The target is a gamma-glutamylcyclotransferase family protein from an unclassified Thiomicrorhabdus.

Target sequence: MNLFTYGSLMFPEVWQRVVRGNYASRKAYVSGMRRFAVKDELYPAVVEGKVEDRVDGVLYGGLNESDLMLLDVFEGDQYVRQTVTVTLEGGETTQAEVYVFKAQFRNLLEDRDWDAGQFGLQYLQEFIQREKDNFDLSRID

Starting nanobody, numbered sequentially along the chain: QVQLVETGGGLVQPGGSLRLSCTASGFTLGTKVMTWYRQAPGKQRELVAVIGGKRRNTNYTDSVRGRFTISRDNTKNMVYLQMNSLKPEDTAVYYCNVNNSESWGQGTQVTVSS

Predicted starting complex, target first:
């Protein structure tokens, strides 16, 4: 199963803390969705948007069921996985899962895009530290 | 030394219920991701249920969703698997695990048979 990521999971430092498998990644985008910053959080969410809207991200291919189960726990209950069509750098399309913010939580979105560059440069380590309280998959042996 | 001891297995009729317990020693559960796996004879071990840390968000493999419930009690250093509406295909040895540890307990046998 393919997974399209658009936020913290685009970063290897986050991805490798959640999944156990090793998966190829490719640049991709999804049309018809919009990305927003989440109020008081360092991570974003996507919701359905206009046809012309686009979210750039990273496609991971060939995920096994166990890693998807771990990803679902990491993402939590504010998101739901949804099948979408993504477009790869050459124009080729494929289907993938994406974590979409549930409509009941839309009031938690800020009216601004999430800045992936700023996240990577300034907030990545703080994000990882915050997430340890809710998801710690590090080895102990 | 990390140890995980599974208990609560047994023989049960289809439609019955069992509650499995996992006692952890050598570490505290804390915010660690805890899991239940199962292995039927001749099959690979499969992930059944996951529970996260502080918020205790959960996930389940499709074949048990709605029937099984994972939970944790950090004060007792224990993890549980409540299994309802059991089916013959749930027959397996059940193991708990922590943070993708390579260490496994002996497991507890669950047998669902008329």

Every structure and binding outcome here is a computer prediction, not a measurement.

The first mutant is K54I/N100K. In the starting nanobody, our initial reference, K54 in CDR2 rests on target D133 and shares a backbone hydrogen bond with it, while N100 in CDR3 contacts target R20 and R139. Following K54I/N100K, the complex shows greatly impaired predicted binding. K100 reaches the backbone of target Q16 and V19, but I54 lets go of target D133 and the nanobody shifts. Neither replacement can be blamed alone, and the reference stays.

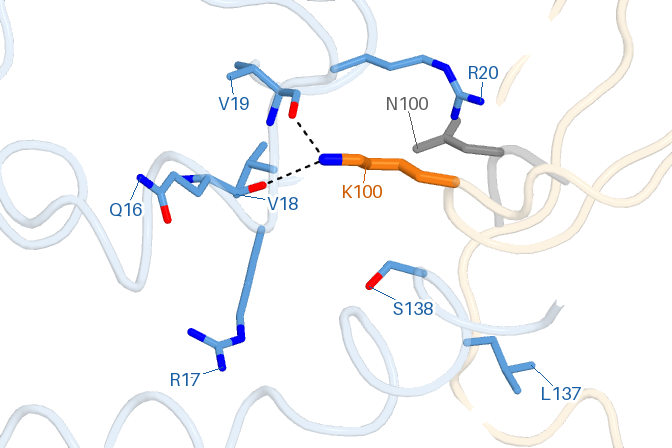
N100K near target Q16, V19 and R20, with the old side chain gray, the new one orange and target residues blue. Only one of the repeated predictions is pictured each time, with dashes for its possible hydrogen bonds; the text follows the consensus of the predictions, so the two can differ.

Next comes T31Y/V98I/E102K. T31 in CDR1 touches target D133 and hydrogen-bonds to the target K132 backbone; in CDR3, V98 rests on target I140 and E102 grazes target R139 and D141. The predicted outcome is a loss of affinity. Y31 and I98 keep their packing partners, but the bond to target K132 disappears, K102 finds no lasting partner, and binder V33 releases target D136. A loosened CDR1 may be the cost.

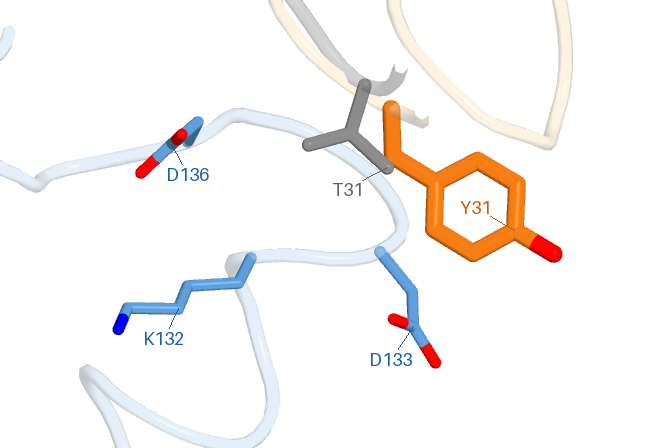
T31Y beside target K132, D133 and D136.

In T58S/N99H/N100R, the old T58 in CDR2 only brushes target V73, N99 in CDR3 contacts target L137 and S138, and N100 lies against target R20. The expectation is that this mutant strengthens binding, and it becomes the reference. H99 hydrogen-bonds to the backbone of target R17 and V18 while nestling among target R20, L70, F135 and L137. R100 reaches the backbone of target Q16 and V19, and binder E102 gains a salt bridge to target R20. S58 remains peripheral, so a better anchored CDR3 is the likely reason, though no replacement is isolated.

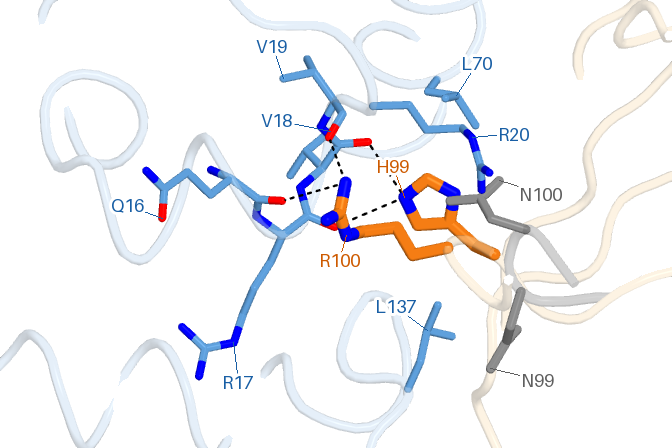
N99H and N100R with target Q16 through R20, L70 and L137.

T31H/R55F/H99Y alters all three loops. T31 touches target D133, R55 bonds to the backbone of target V73 and F74, and H99 to that of target R17 and V18. The computed verdict is sharply reduced binding. H31 still meets target D133, but F55 trades its hydrogen bonds for contact with target G76, and Y99 keeps only the bond to target V18. Phenylalanine has no side-chain donor and tyrosine places its donor differently from histidine, which may explain the loss.

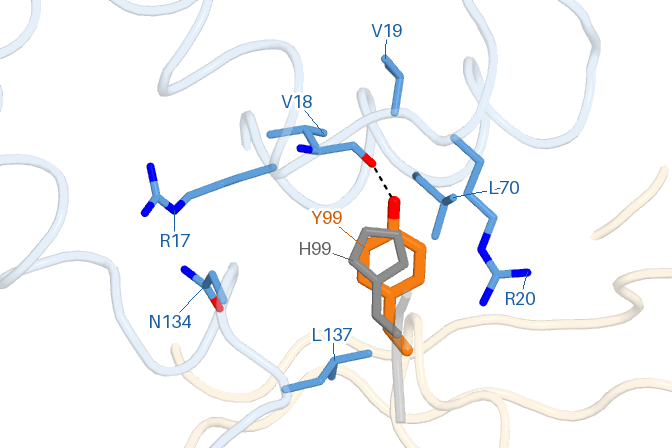
H99Y among target R17, V18, R20 and L70.

L29F/S101L changes L29 in CDR1, which has no persistent target contact, and S101 in CDR3, which skims target R20, L137 and I140. Following these replacements, the modelled complex shows improved binding, and both are carried forward. Neither new side chain makes a substantial contact. Instead, binder T31 moves from target D133 to D136, which binder K32 now touches too. F29 may reshape CDR1 from within, but the direct contacts do not explain the gain.

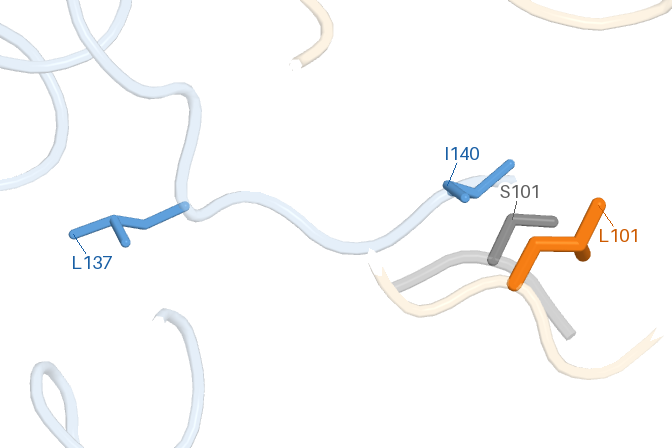
S101L near target L137 and I140.

G53P/K54V falls in CDR2, where G53 lightly touches target D133 and N134 and K54 holds target D133 through packing and a backbone hydrogen bond. The prediction is a large loss of affinity. P53 and V54 settle against target N134 and D133 respectively, but positions 54 and 55 both lose their backbone bonds to target D133. Proline and branched valine restrict the backbone, plausibly denying the loop the shape those bonds need.

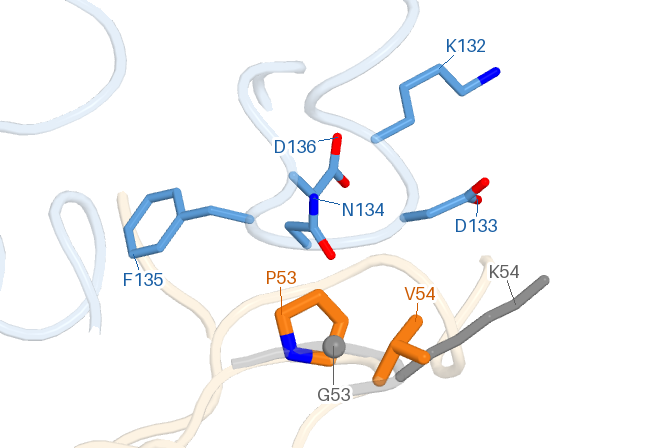
G53P and K54V alongside target K132 through D136.

N57Y/N59Y replaces two CDR2 asparagines. N57 hydrogen-bonds to target N134, while N59 lies on target M69 and bonds to its backbone and to target D72. The pair is expected to weaken binding severely. No reliable bound arrangement emerges, so there are no new contacts to read. Two large rings may simply not fit where small amides sat.

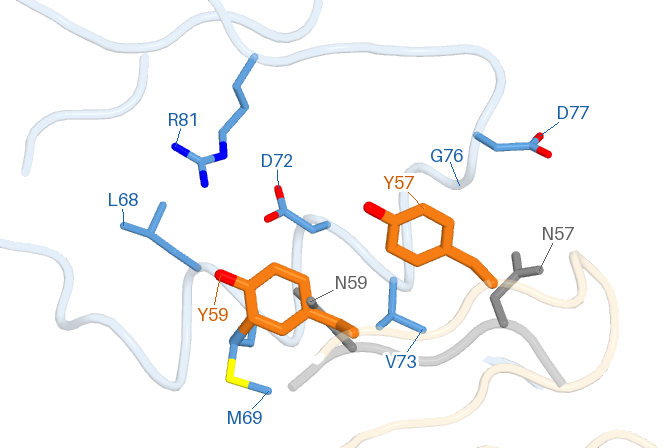
N57Y and N59Y with target M69, D72, V73 and G76.

In G30S/K54I/R100K, the old G30 in CDR1 has no stable partner, K54 holds target D133, and R100 bonds to the backbone of target Q16 and V19. The predicted verdict is essentially unchanged binding, so the reference stays. K100 reproduces arginine's contacts, and I54 leans on target K132 while keeping a backbone bond to target D133. Both I54 and K100 were in the first mutant, so their effect seems to depend on the surrounding design, perhaps on the anchor at H99.

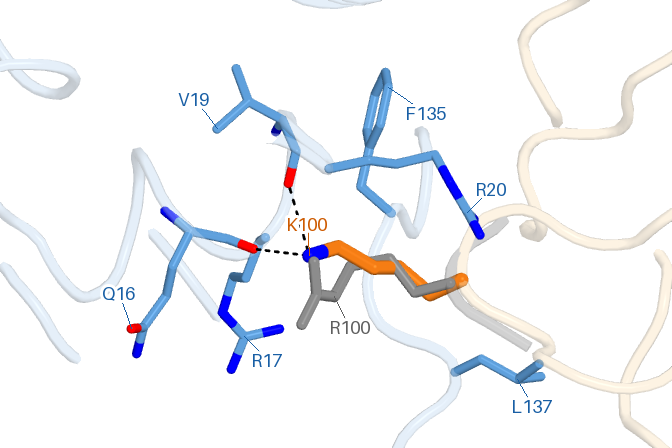
R100K beside target Q16, R17 and V19.

G26P/G52A replaces two glycines at the fringe of the contact: G26 in CDR1 near target D141, and G52 in CDR2 near target V73 and N134. With this pair, the complex shows impaired predicted binding. P26 has no lasting contact and A52 adds little, while binder R55 loses target D133 and binder N57 its bond to target N134. Even a methyl group may disturb CDR2, although the proline could also contribute.

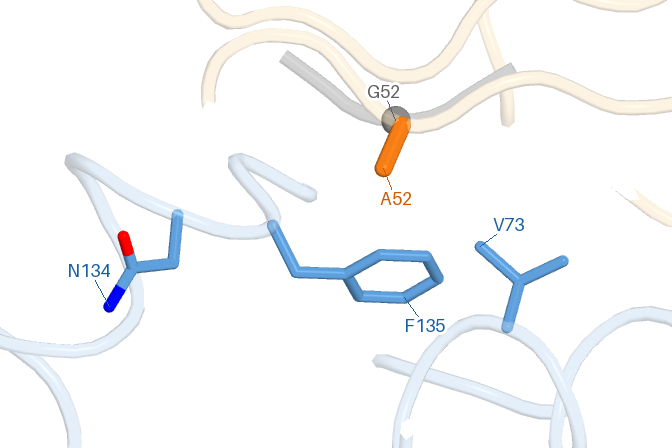
G52A near target V73, N134 and F135.

R100K/L101S shortens one CDR3 side chain and restores the original at the next. R100 bonds to the backbone of target Q16 and V19 and rests on target R17; L101 only grazes target R20 and I140. The predicted outcome is a gain of affinity, making this the reference. K100 keeps both hydrogen bonds, S101 stays marginal, and binder T28 gains a hydrogen bond to target D141. That bond may help, as may removing a leucine with little to bury against, but the two replacements cannot be separated.

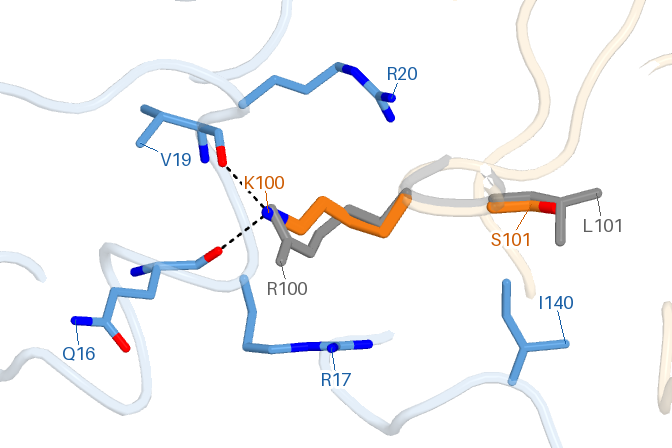
R100K and L101S with target Q16, V19, R20 and I140.

T31S/H99Y revisits two positions. T31 now hydrogen-bonds to target D136, and H99 holds the backbone of target R17 and V18. The computation suggests that this mutant weakens binding greatly. S31 switches to target D133, and Y99, though touching target L70 and F135, again lacks the bond to target R17. Both Y99 mutants fare badly, which points to a preference for histidine's compact, polar ring, although both also alter position 31.

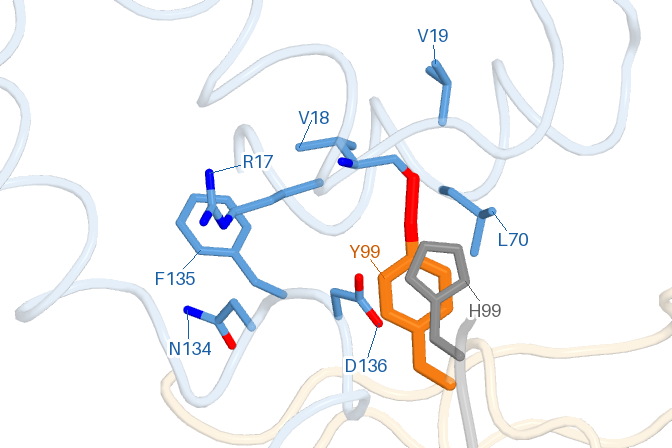
H99Y among target R17, V18, L70 and F135.

In S58Q/S101N, the outgoing serines make only glancing contact, S58 with target V73 and S101 with target R20 and I140. The modelled verdict is roughly unchanged binding, and the reference is kept. The new amides are just as loosely engaged, which probably explains why the exchange matters so little.

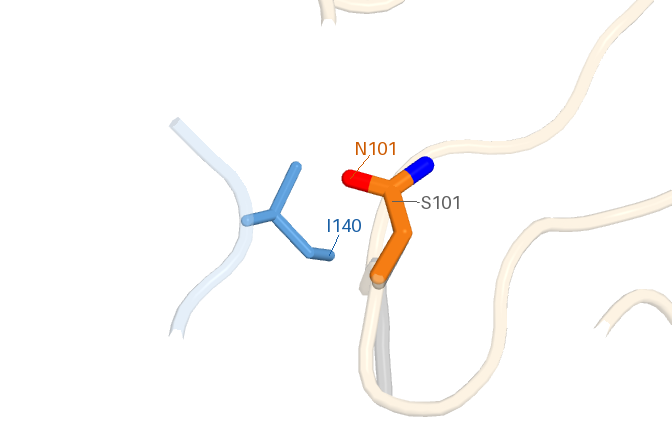
S101N near target I140.

N59S/K100R changes N59, which grips target M69 and D72, and K100, which bonds to the backbone of target Q16 and V19. Following these replacements, predicted binding is heavily impaired. S59 keeps the bond to target D72 but not to the target M69 backbone. The nanobody shifts, several CDR1 contacts go, and R100 ends up beside the like-charged target R20. Since arginine served at 100 in earlier references, the shortened side chain at 59 is the likelier trigger.

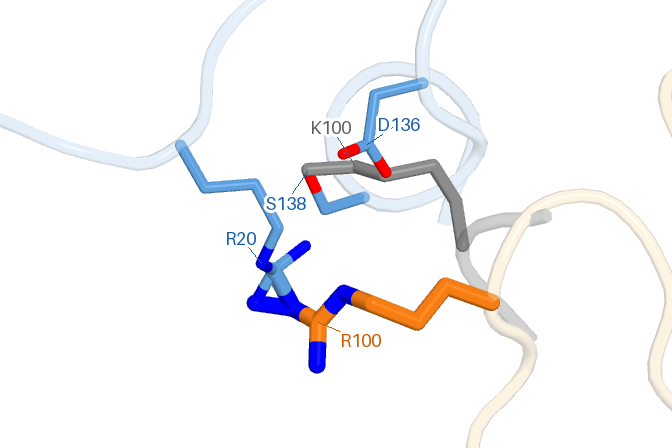
K100R near target R20, D136 and S138, with the old binder laid onto the new pose.

G53S/N59W again acts on CDR2, where G53 brushes target N134 and N59 bonds to target M69 and D72. The predicted outcome is a steep loss of affinity. The nanobody cannot be placed with confidence, so any explanation is tentative. Tryptophan may crowd the target helix, and serine may cost the loop flexibility.

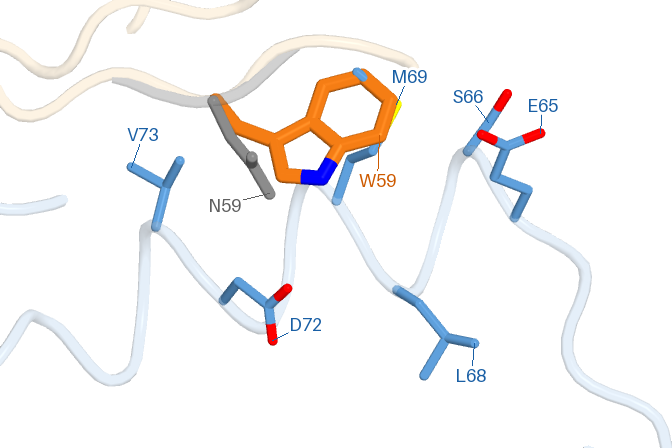
N59W near target M69, D72 and V73, with the mutant laid onto the earlier design's pose.

In T28R/V98I, the old T28 in CDR1 hydrogen-bonds to target D141 through both side chain and backbone, and V98 rests on target I140. The expectation is that this pair weakens binding. Despite its complementary charge, R28 forms no lasting contact with target D141, and I98 moves to target L137. A looser hold on the target's tail seems responsible; V98I appears in two losing mutants, but never alone.

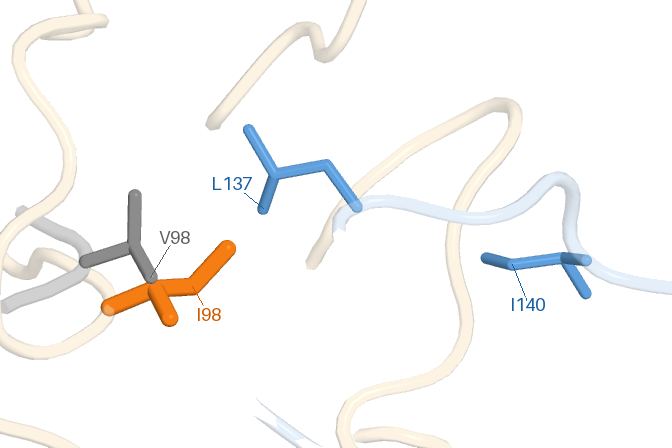
V98I with target L137 and I140.

F27V/N57S/S101G shrinks a side chain in each loop. F27 lies on target I140, N57 bonds to target N134, and S101 skims target R20 and I140. The computed verdict is much reduced binding. V27 and G101 have no stable partners, S57 turns to the backbone of target V73, and the shifted nanobody loses bonds to target D136 and D141. Losing the aromatic ring may unseat CDR1, though any of the three could contribute.

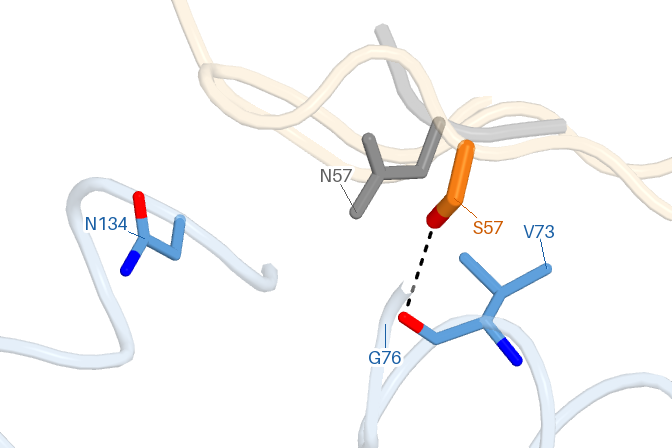
N57S near target V73, G76 and N134.

The best design overall is the reference reached with R100K/L101S. It differs from the start by L29F/T58S/N99H/N100K, is predicted to bind far better, and has a confidently modelled interface.

Final sequence: QVQLVETGGGLVQPGGSLRLSCTASGFTFGTKVMTWYRQAPGKQRELVAVIGGKRRNSNYTDSVRGRFTISRDNTKNMVYLQMNSLKPEDTAVYYCNVHKSESWGQGTQVTVSS

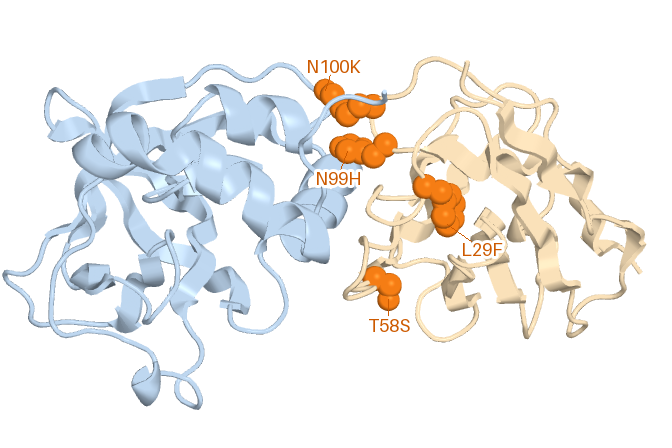
The whole final complex, with the target pale blue, the binder pale orange and side chains that differ from the start as orange spheres.

The predictions favor a CDR3 that offers hydrogen bonds to the target backbone from Q16 to V19. Histidine suits binder position 99, where it also fits against target R20, L70 and F135. Beside it, position 100 takes a long donor, lysine or in some contexts arginine, and binder E102 pairs with target R20. Along the target helix, the preferred arrangement is a compact amide at binder 59 bridging target M69 and D72, with nonpolar binder L47 and V50 covering target M69, L70 and V73.

Toward the target's tail, the favored designs keep binder K54, R55 and N57 on target D133 and N134, binder T31 and K32 on target D136, and binder F27 and V98 against target I140; the best adds a hydroxyl bond from binder T28 to target D141. Binder positions 58 and 101 tolerate polar exchanges. Because replacements always came in groups, the cautions are inferences, but the predictions argue against tyrosine at binder 99, larger or smaller side chains at 57 and 59, replacing the CDR2 glycines at 52 and 53, and disturbing the CDR1 contacts at 27, 28 and 31.